# Side-chain swaps in a minibinder for a TonB domain

Our target is a TonB C-terminal domain-containing protein from Stenotrophomonas.

Target sequence: MAVVCVVLVGCTGKAVRTGVAHEMILPEGAERTEVEDKQRFVMALPYRQPLPAYPAGGTALAAQLPVCVEFVVGEDGAVHSPRLLEGVPDCVAASQSGITPFVDAALAAVAQWQFFGAGMCTWQQEEAECSDGRAQVAPLAIRLSYRFRFHAGRAVAMERR

Starting minibinder: KDFDLEDEEEFEEFSEELKEALEKGDFKKILELVYQVMNKPKYWDELVKRYDKLKRKYLKKKK

Co-folded model of the target and the binder:
């Protein structure tokens, strides 16, 4: 039998880094609402979303820690009233041990986020859309929720730059 | 108010209107402009870069 190079396939010498990802939590059953003819809701559009810093003392957690936050994006696109969101599937409970640094990191991050606010867009022409320069827009404040996944990884080998 | 964003001059005019809207706090106008480019990745990144820079500069002046 030929020498199998399969051994080098599973070589897990790659560096593993702790990291954070985020995703917006969509309401269950969020469907196209029946809107007035030629009217559309446009979701708030983030343009600055610094990631939470991985807490220095927060290593050695399970594979991933899902911290959920909610906040209001005002008509001016600013974030207000960030808070921990509990009671949603795949979100850590406030009672869970050791999560405070991760919650603090998530709240600090969203406090720095910037959006173009949500809006209700209306146009007159059948073939036009919100991108038509003649569309009318009414800014709206909206409550959003995001899930941060803090990954429980360790750097066990140097990773080149 | 349809801008031909393929035209560099018109894109600069678009950018100036966005700047003016920011300075006035005219969020209705800001969204009207943003909606013209939000589905056009070619222009979106540049618009965001310019707006973020203006916004930070503007906020710094307000102390």
């Amino acid at each position: 039998m030929a020498v199998v190079c399969v051994v080098l396939v599973g070589c897990t010498g790659k560096a593993v880094r702790t990291g954070v990802a985020h995703e917006m939590i969509l309401p269950e059953g969020a469907e196209r609402t029946e809107v007035e003819d030629k009217q559309r809701f446009v979701m708030a559009l983030p343009y600055r979303q610094p990631l939470p810093a991985y807490p220095a003392g927060g290593t050695a957690l399970a594979a991933q820690l899902p911290v959920c936050v909610e906040f209001v994006v005002g008509e001016d696109g600013a974030v207000h009233s960030p808070r921990l969101l509990e009671g949603v599937p795949d979100c850590v409970a406030a009672s869970q041990s050791g999560i405070t640094p991760f919650v603090d990191a998530a709240l600090a991050a969203v406090a720095q986020w910037q959006f173009f606010g949500a809006g209700m867009c209306t146009w007159q022409q059948e073939e036009a859309e919100c991108s038509d320069g003649r569309a009318q827009v009414a800014p709206l404040a909206i409550r959003l929720s995001y899930r941060f996944r803090f990954h429980a990884g360790r750097a066990v080998a140097m990773e080149r730059r | 108010k349809d801008f031909d964003l393929e035209d560099e001059e018109e894109f600069e005019e678009f950018s100036e209107e966005l700047k003016e809207a920011l300075e006035k706090g005219d969020f209705k106008k800001i969204l009207e402009l943003v909606y013209q480019v939000m589905n056009k990745p070619k222009y979106w990144d540049e618009l965001v870069k310019r707006y973020d820079k203006l916004k930070r500069k503007y906020l710094k002046k307000k102390k």

All the structures and binding effects here are computed rather than measured, so they may be mistaken.

## Around the target's Phe116 and Arg48

Let's begin in the binder's second helix with I30E, a variant predicted to bind far more weakly than the starting design. Ile30 rests against the target's Phe116, while glutamate only grazes that ring. A charged group is costly to take out of water, and it probably gets little in return from an aromatic face. The starting design remains the parent, meaning the best design so far, on which the next variant is built.

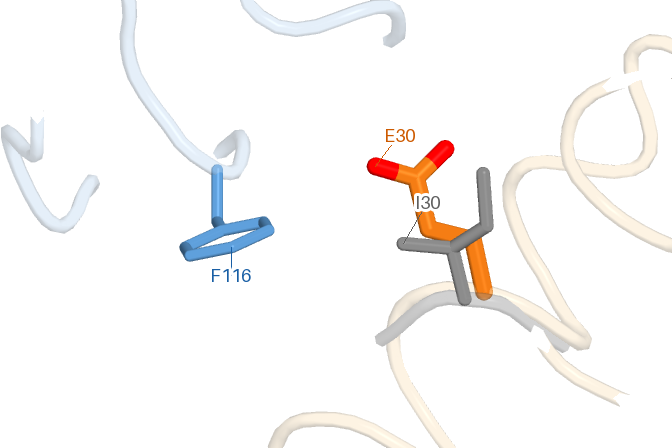
I30E beside the target's Phe116, with the old side chain in gray, the new one in orange and the target in blue. Dashes in these pictures mark polar contacts in a single prediction; a bond that most other predictions lack is treated as absent in the text.

One position along, we have L31H, and the calculation strongly disfavors it. The binder's Leu31 nestles among the target's Phe116, Gly117, Val137 and Pro139. With histidine there is no reliable pose to inspect, but we can infer that a flat, polar ring suits this largely nonpolar spot poorly.

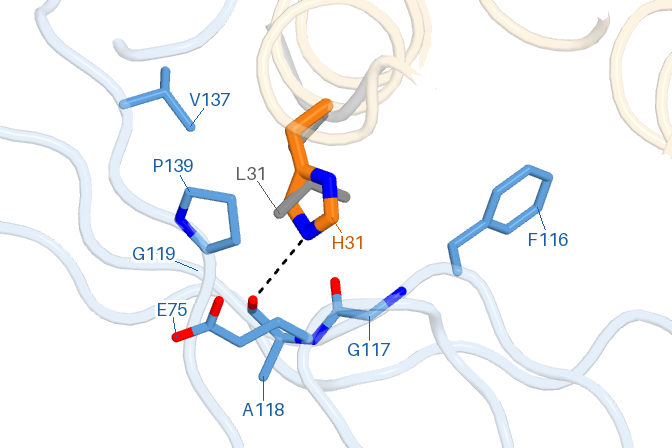
L31H among target residues including Phe116, Gly117, Val137 and Pro139.

Now take two swaps together, E32D in the second helix and L47Y in the third. Predicted binding is much weaker. In the parent, Glu32 lies against the target's Val137, and Leu47 against its Phe116. Aspartate shortens one side chain, and tyrosine adds bulk and a hydroxyl to the other. Either might spoil the fit, but the variant's placement is uncertain and we can't separate them.

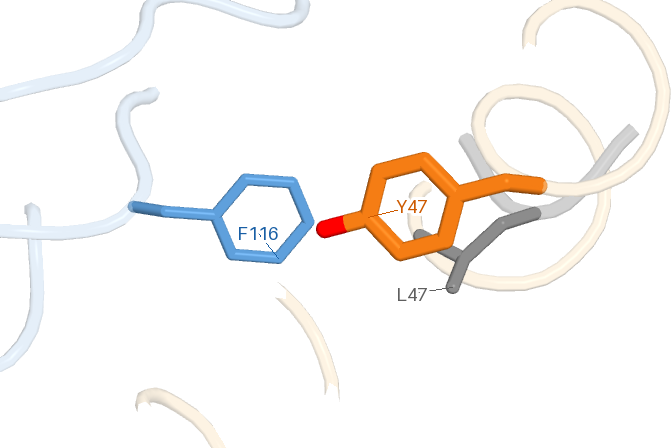
L47Y near the target's Phe116, with the variant laid onto the parent's pose.

Farther down the third helix, R56H leaves predicted binding about the same. The binder's Arg56 sits near the target's Arg48, positive beside positive, whereas histidine makes no lasting contact. You might expect relief from that repulsion to help. Perhaps water already screens these flexible side chains enough that it costs little. We keep Arg56.

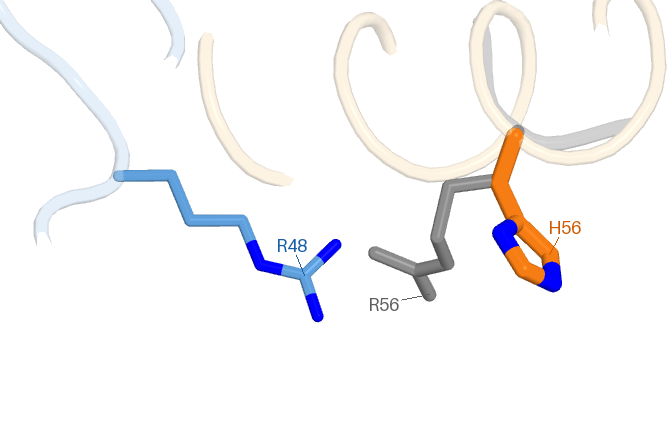
R56H and the target's Arg48.

What about M38V, in the loop after the second helix, together with W44Q in the third? This variant is heavily disfavored by the calculation. The parent's Met38 covers the target's Val42 and Leu45, and its Trp44 spans the target's Leu45 and Phe116. Valine merely brushes Leu45 and Phe116, and glutamine finds no steady partner.

Elsewhere, the binder's Glu32 and Tyr35 gain hydrogen bonds to the target's backbone, while its Asp2 loses one and its Leu31 leaves the target's Phe116. The lost nonpolar packing likely outweighs the new bonds, though we can't divide the effect between the swaps.

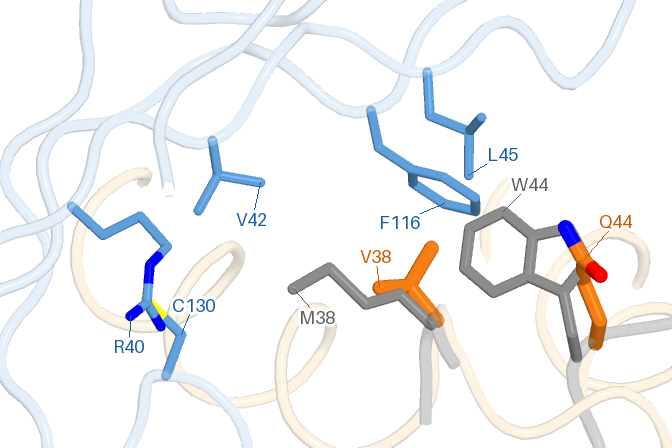
M38V and W44Q with target residues including Val42, Leu45 and Phe116.

The next variant combines L31N with M38E, and it is predicted to bind far more weakly. It gives up the leucine that sits between the target's Phe116 and Pro139, along with the methionine over the target's Val42 and Leu45. No dependable pose emerges. Both polar replacements for the binder's Leu31 are consistent with a need for hydrocarbon there, although here the new glutamate could also be responsible.

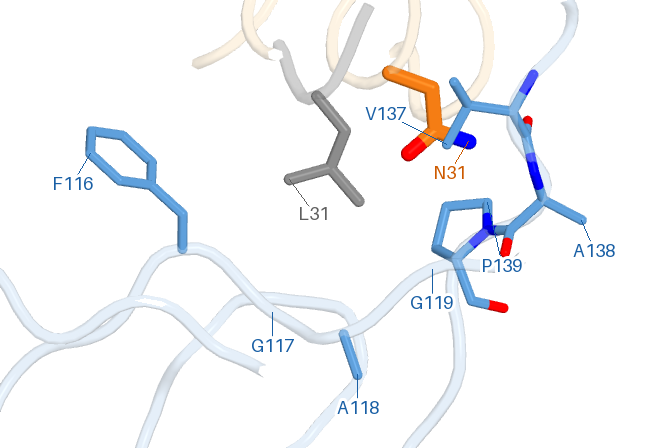
L31N, overlaid on the parent's pose, near target residues including Phe116, Val137 and Pro139.

## Along the target's stretch from Asp132 to Pro139

Still working from the starting design, we come to K28G in the second helix and L59E in the third. This pair is predicted to bind more tightly, and it becomes the parent. Lys28 hydrogen-bonds to the target's Gln136 and leans on its Pro139, while glycine only skims the target's Val137 and Pro139. Binder position 59 has no steady contact before or after.

So where might the gain come from? The binder's Phe27 now reaches the target's Pro139, and its Lys1 forms a backbone-to-backbone hydrogen bond with the target's Gly133. Removing a long side chain may let its neighbors settle in, but this variant alone can't assign credit to either swap.

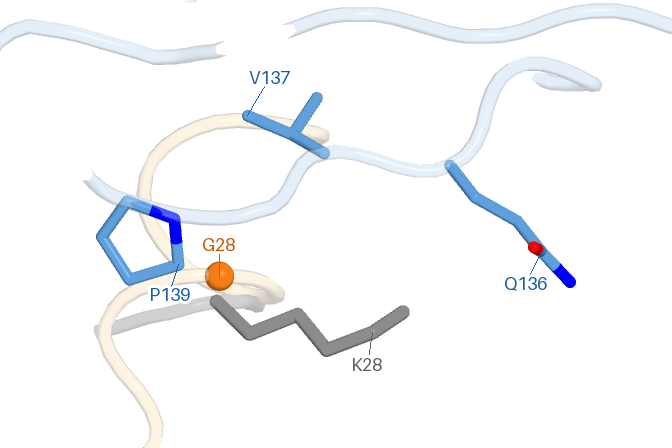
K28G beside the target's Gln136, Val137 and Pro139.

On this new parent, D2H near the binder's amino terminus and E32K together make little difference to the prediction. Where Asp2 touches the target's Asp132, histidine hydrogen-bonds to that residue's backbone. The parent's Glu32 lies along the target's Gln136 and Val137 and bonds to the Val137 backbone, whereas lysine rests against the target's Gly133 and Val137. The trades may roughly cancel, even with a charge reversed. Neither swap is carried forward.

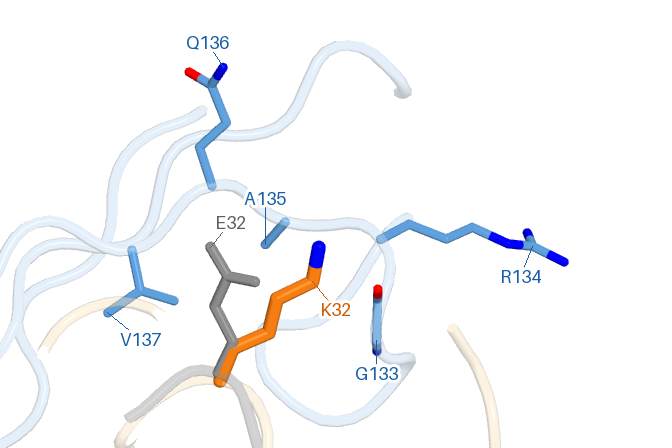
E32K alongside the target's Gly133 through Val137.

Suppose D2H comes with G28K, which restores the original lysine. The calculation has no real preference between this variant and the parent. His2 both touches the target's Asp132 and bonds to its backbone. Lys28 meets the target's Pro139, and the binder's Phe27 loses its hold there. Meanwhile the target's Arg48 gains packing from the binder's Arg56 and a salt bridge from its Glu59. Gains may be offsetting a loss, and the parent stays.

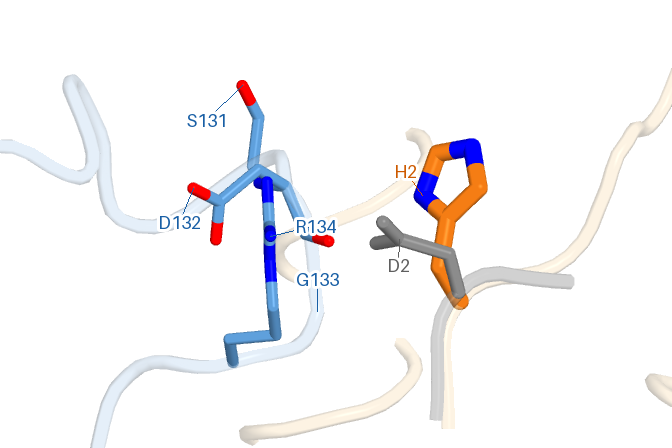
D2H next to the target's Ser131, Asp132, Gly133 and Arg134.

Pair E32K with V48K, in the third helix, and the design is predicted to bind much more weakly. Lys32 exchanges glutamate's backbone bond at the target's Val137 for bonds at its Gly133 and Ala135. Lys48 still touches the target's Tyr47, as valine does. But the binder's Phe27, Gln36 and Leu47 lose contact with the target's Glu75, Gly133 and Phe116, respectively. Since E32K is tolerated alongside D2H, suspicion falls on V48K.

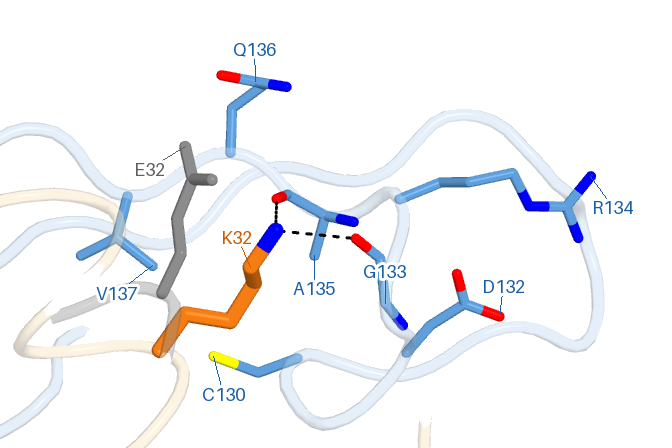
E32K with target residues including Gly133, Ala135 and Val137.

## The binder's loops and the rim of the interface

Now consider D7T, in a loop near the start of the binder. It is favored by the calculation, so Thr7 joins Gly28 and Glu59 in the parent. Neither aspartate nor threonine makes steady contact with the target. Indeed, the binder's Lys1 loses its bond to the target's Gly133, and its Ile30 and Met38 come away from the target's Phe116 and Val42, respectively. The contacts don't explain this improvement.

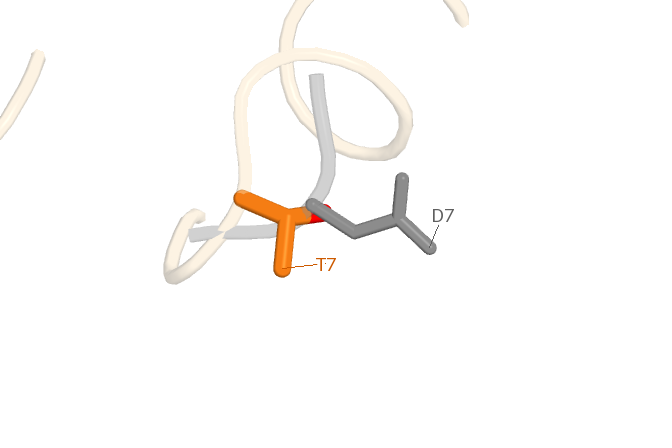
D7T, with the old binder laid onto the new pose and no target residue near enough to draw.

With M38I and V48K together, predicted binding falls sharply. In this parent, Met38 has only a glancing contact with the target's Leu45, while Val48 sits against the target's Tyr47. The variant can't be placed with confidence. Branched isoleucine may fit the loop awkwardly, but notice that V48K is shared with an earlier disfavored pair.

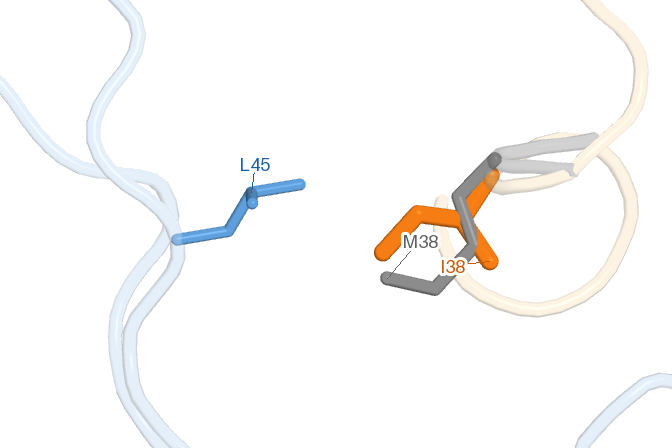
M38I near the target's Leu45, with the variant superimposed on the parent's pose.

Here is G28K by itself, and it is predicted to bind more weakly than the parent. Glycine hardly reaches the target, while lysine recovers its hydrogen bond to the target's Gln136 and its packing against Pro139. The binder's Tyr35, Met38 and Arg56 gain contacts too, yet its Phe27 again parts from the target's Pro139. Lysine may be taking space that the ring uses better. In this background, then, glycine earns its place, and added contacts are no guarantee of a better prediction.

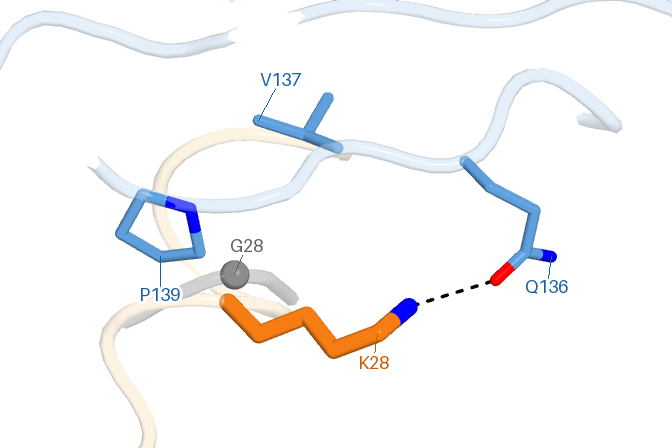
G28K facing the target's Gln136, Val137 and Pro139.

## The third helix and the target's Tyr47

Y51F removes just a hydroxyl from the third helix. The calculation disfavors it by a wide margin. The binder's Tyr51 lies against the target's Tyr47 and Phe116, and phenylalanine keeps the same partners, so the contacts offer no explanation. The hydroxyl might help the ring sit at the boundary with water, but that is conjecture.

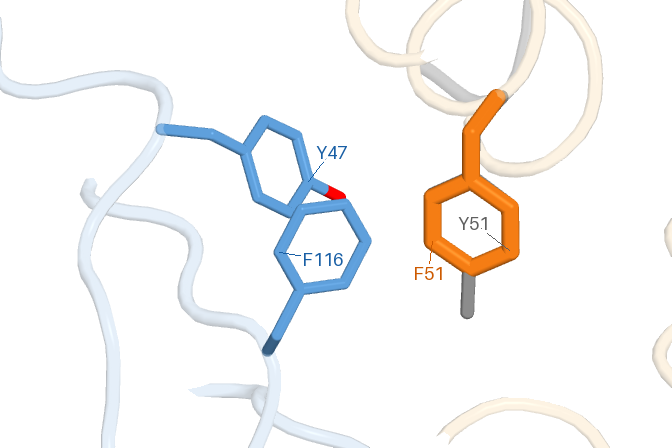
Y51F with the target's Tyr47 and Phe116.

What happens when G28K and Y51F come together? The variant is predicted to bind more weakly than the parent, though the drop is smaller than for Y51F alone. Phe51 retains the target's Tyr47 and Phe116. Lys28 touches the target's Pro139 as the binder's Phe27 leaves it, and the binder's Glu32 loses both the target's Gln136 and its bond to Val137.

At the target's Arg48, however, the binder's Arg56 gains packing and its Glu59 a salt bridge, which may soften the loss. The effect of Lys28 evidently depends on its company, so we can't simply add swaps up.

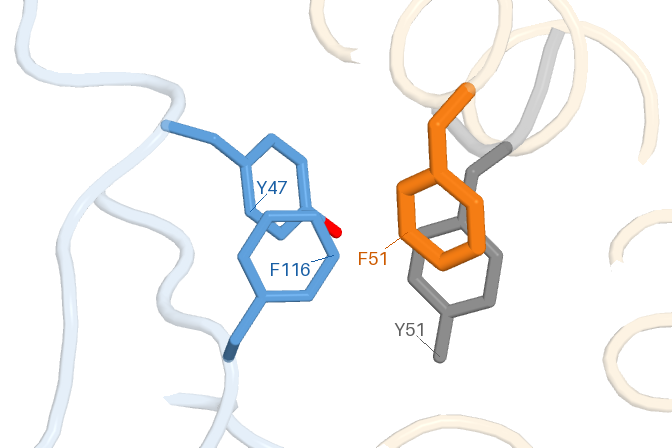
The Y51F swap of this pair, beside the target's Tyr47 and Phe116.

Next we see V48K alone, and the prediction is for much weaker binding. Valine offers the target's Tyr47 a compact, nonpolar surface, and with lysine no trustworthy pose is found. This swap could therefore be enough to account for both earlier pairs that contain it. Lysine does reach Tyr47 in one of them, so the likely trouble is that a long, charged side chain is a poor substitute even when it makes contact.

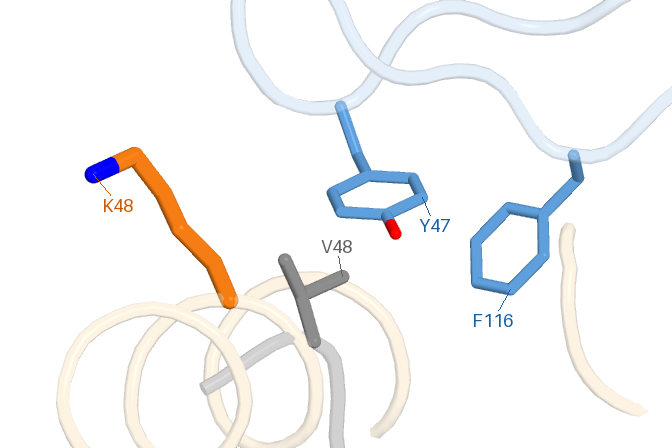
V48K, placed on the parent's pose, near the target's Tyr47 and Phe116.

## The face of the second helix

Back on the second helix, F27N with Y35L is strongly disfavored by the calculation. Asparagine keeps Phe27's neighbors on the target, Glu75, Asp76 and Pro139, though it has less surface to offer. Tyr35 reaches the target's Val42, Cys130 and Val137 and hydrogen-bonds to the backbone of its Gly119, while leucine retains only Val42. Losing that reach and that hydroxyl is a plausible cause, but F27N may contribute as well.

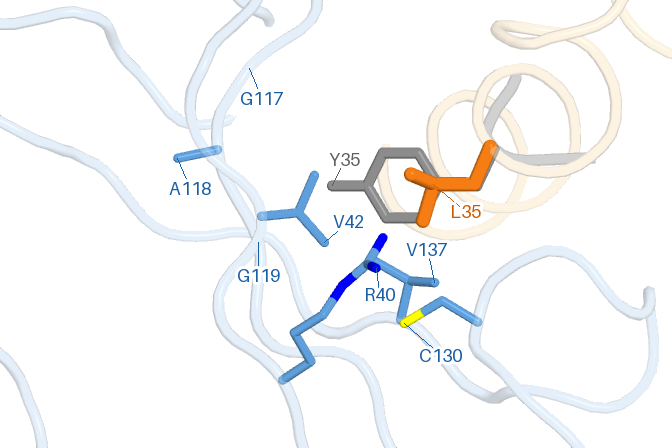
Y35L among target residues including Val42, Gly119, Cys130 and Val137.

Now take F27R, which is predicted to bind far more weakly. Arginine touches the target's Glu75, Asp76 and Pro139, just as phenylalanine does. A positive charge beside acidic residues sounds attractive, but no salt bridge appears. The list of partners doesn't explain the drop. One reading, which also fits asparagine, is that this site prefers a broad nonpolar ring against the proline and the carbon portions of those acids.

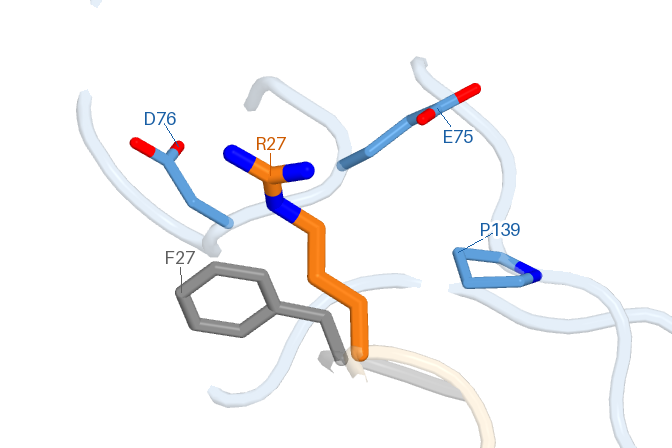
R27 and the phenylalanine it replaces in F27R, beside the target's Glu75, Asp76 and Pro139.

With E32Q, predicted binding is essentially unchanged. Glutamine stays against the target's Val137, gives up Gln136, and bonds to the target's backbone at Gly133 where glutamate uses Val137. Together with the tolerated lysine, this suggests that reach matters more than charge at binder position 32. The parent keeps its glutamate.

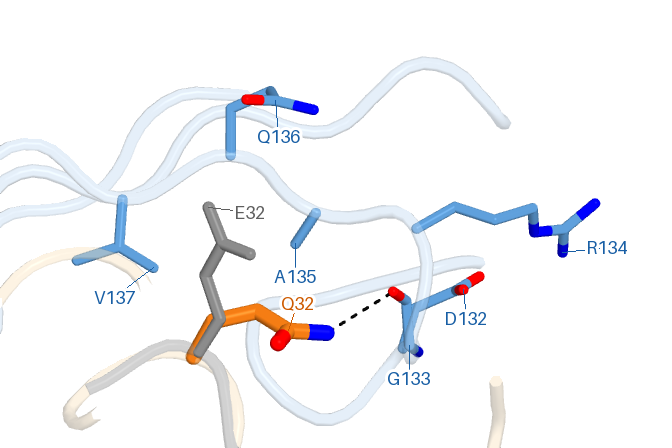
E32Q alongside the target's Asp132 through Val137.

## What this target asks of a binder

The best design overall carries K28G, L59E and D7T, and it is predicted to bind far more tightly than the starting design, with a confidently modelled interface.

Final sequence: KDFDLETEEEFEEFSEELKEALEKGDFGKILELVYQVMNKPKYWDELVKRYDKLKRKYEKKKK

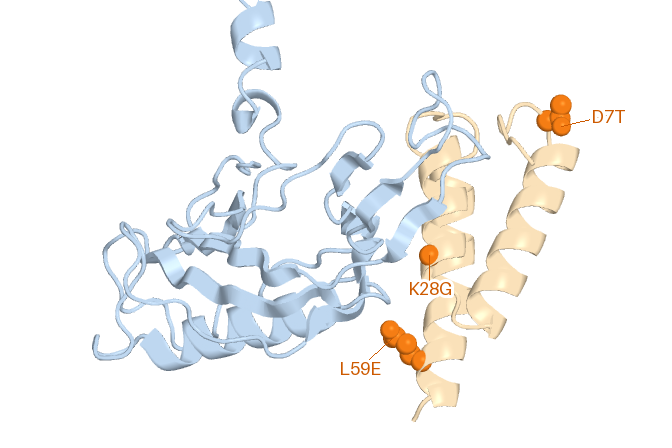
The whole final complex, with the target in pale blue, the binder in pale orange and side chains that differ from the start as orange spheres.

So what do the predictions favor? At the center, they favor nonpolar and aromatic side chains around the target's Phe116, supplied by the binder's Leu31, Val34, Trp44 and Tyr51. On the second helix, they favor phenylalanine at 27 against the target's Glu75, Asp76 and Pro139. Tyrosine at 35 adds packing and a bond to the target's Gly119 backbone, although it, like Trp44, is only ever changed in a pair. On the third helix, the target's Tyr47 is best served by compact valine at 48 and tyrosine, hydroxyl included, at 51.

Around that center, the binder's Asp52 forms a salt bridge with the target's Arg48, and its Lys55 bonds to the backbone of the target's Asp76, though neither is tested by a swap. Binder position 32 appears to accept long polar side chains of differing charge. The calculation also prefers glycine at 28 in the final background, perhaps to make room for Phe27, and threonine at 7, for reasons the contacts don't reveal.

What the predictions advise against is charge at binder positions 27, 30 and 48, a polar replacement for Leu31, and trimming the interface's aromatic side chains. Keep that center intact, and look for gains at its edges and beyond.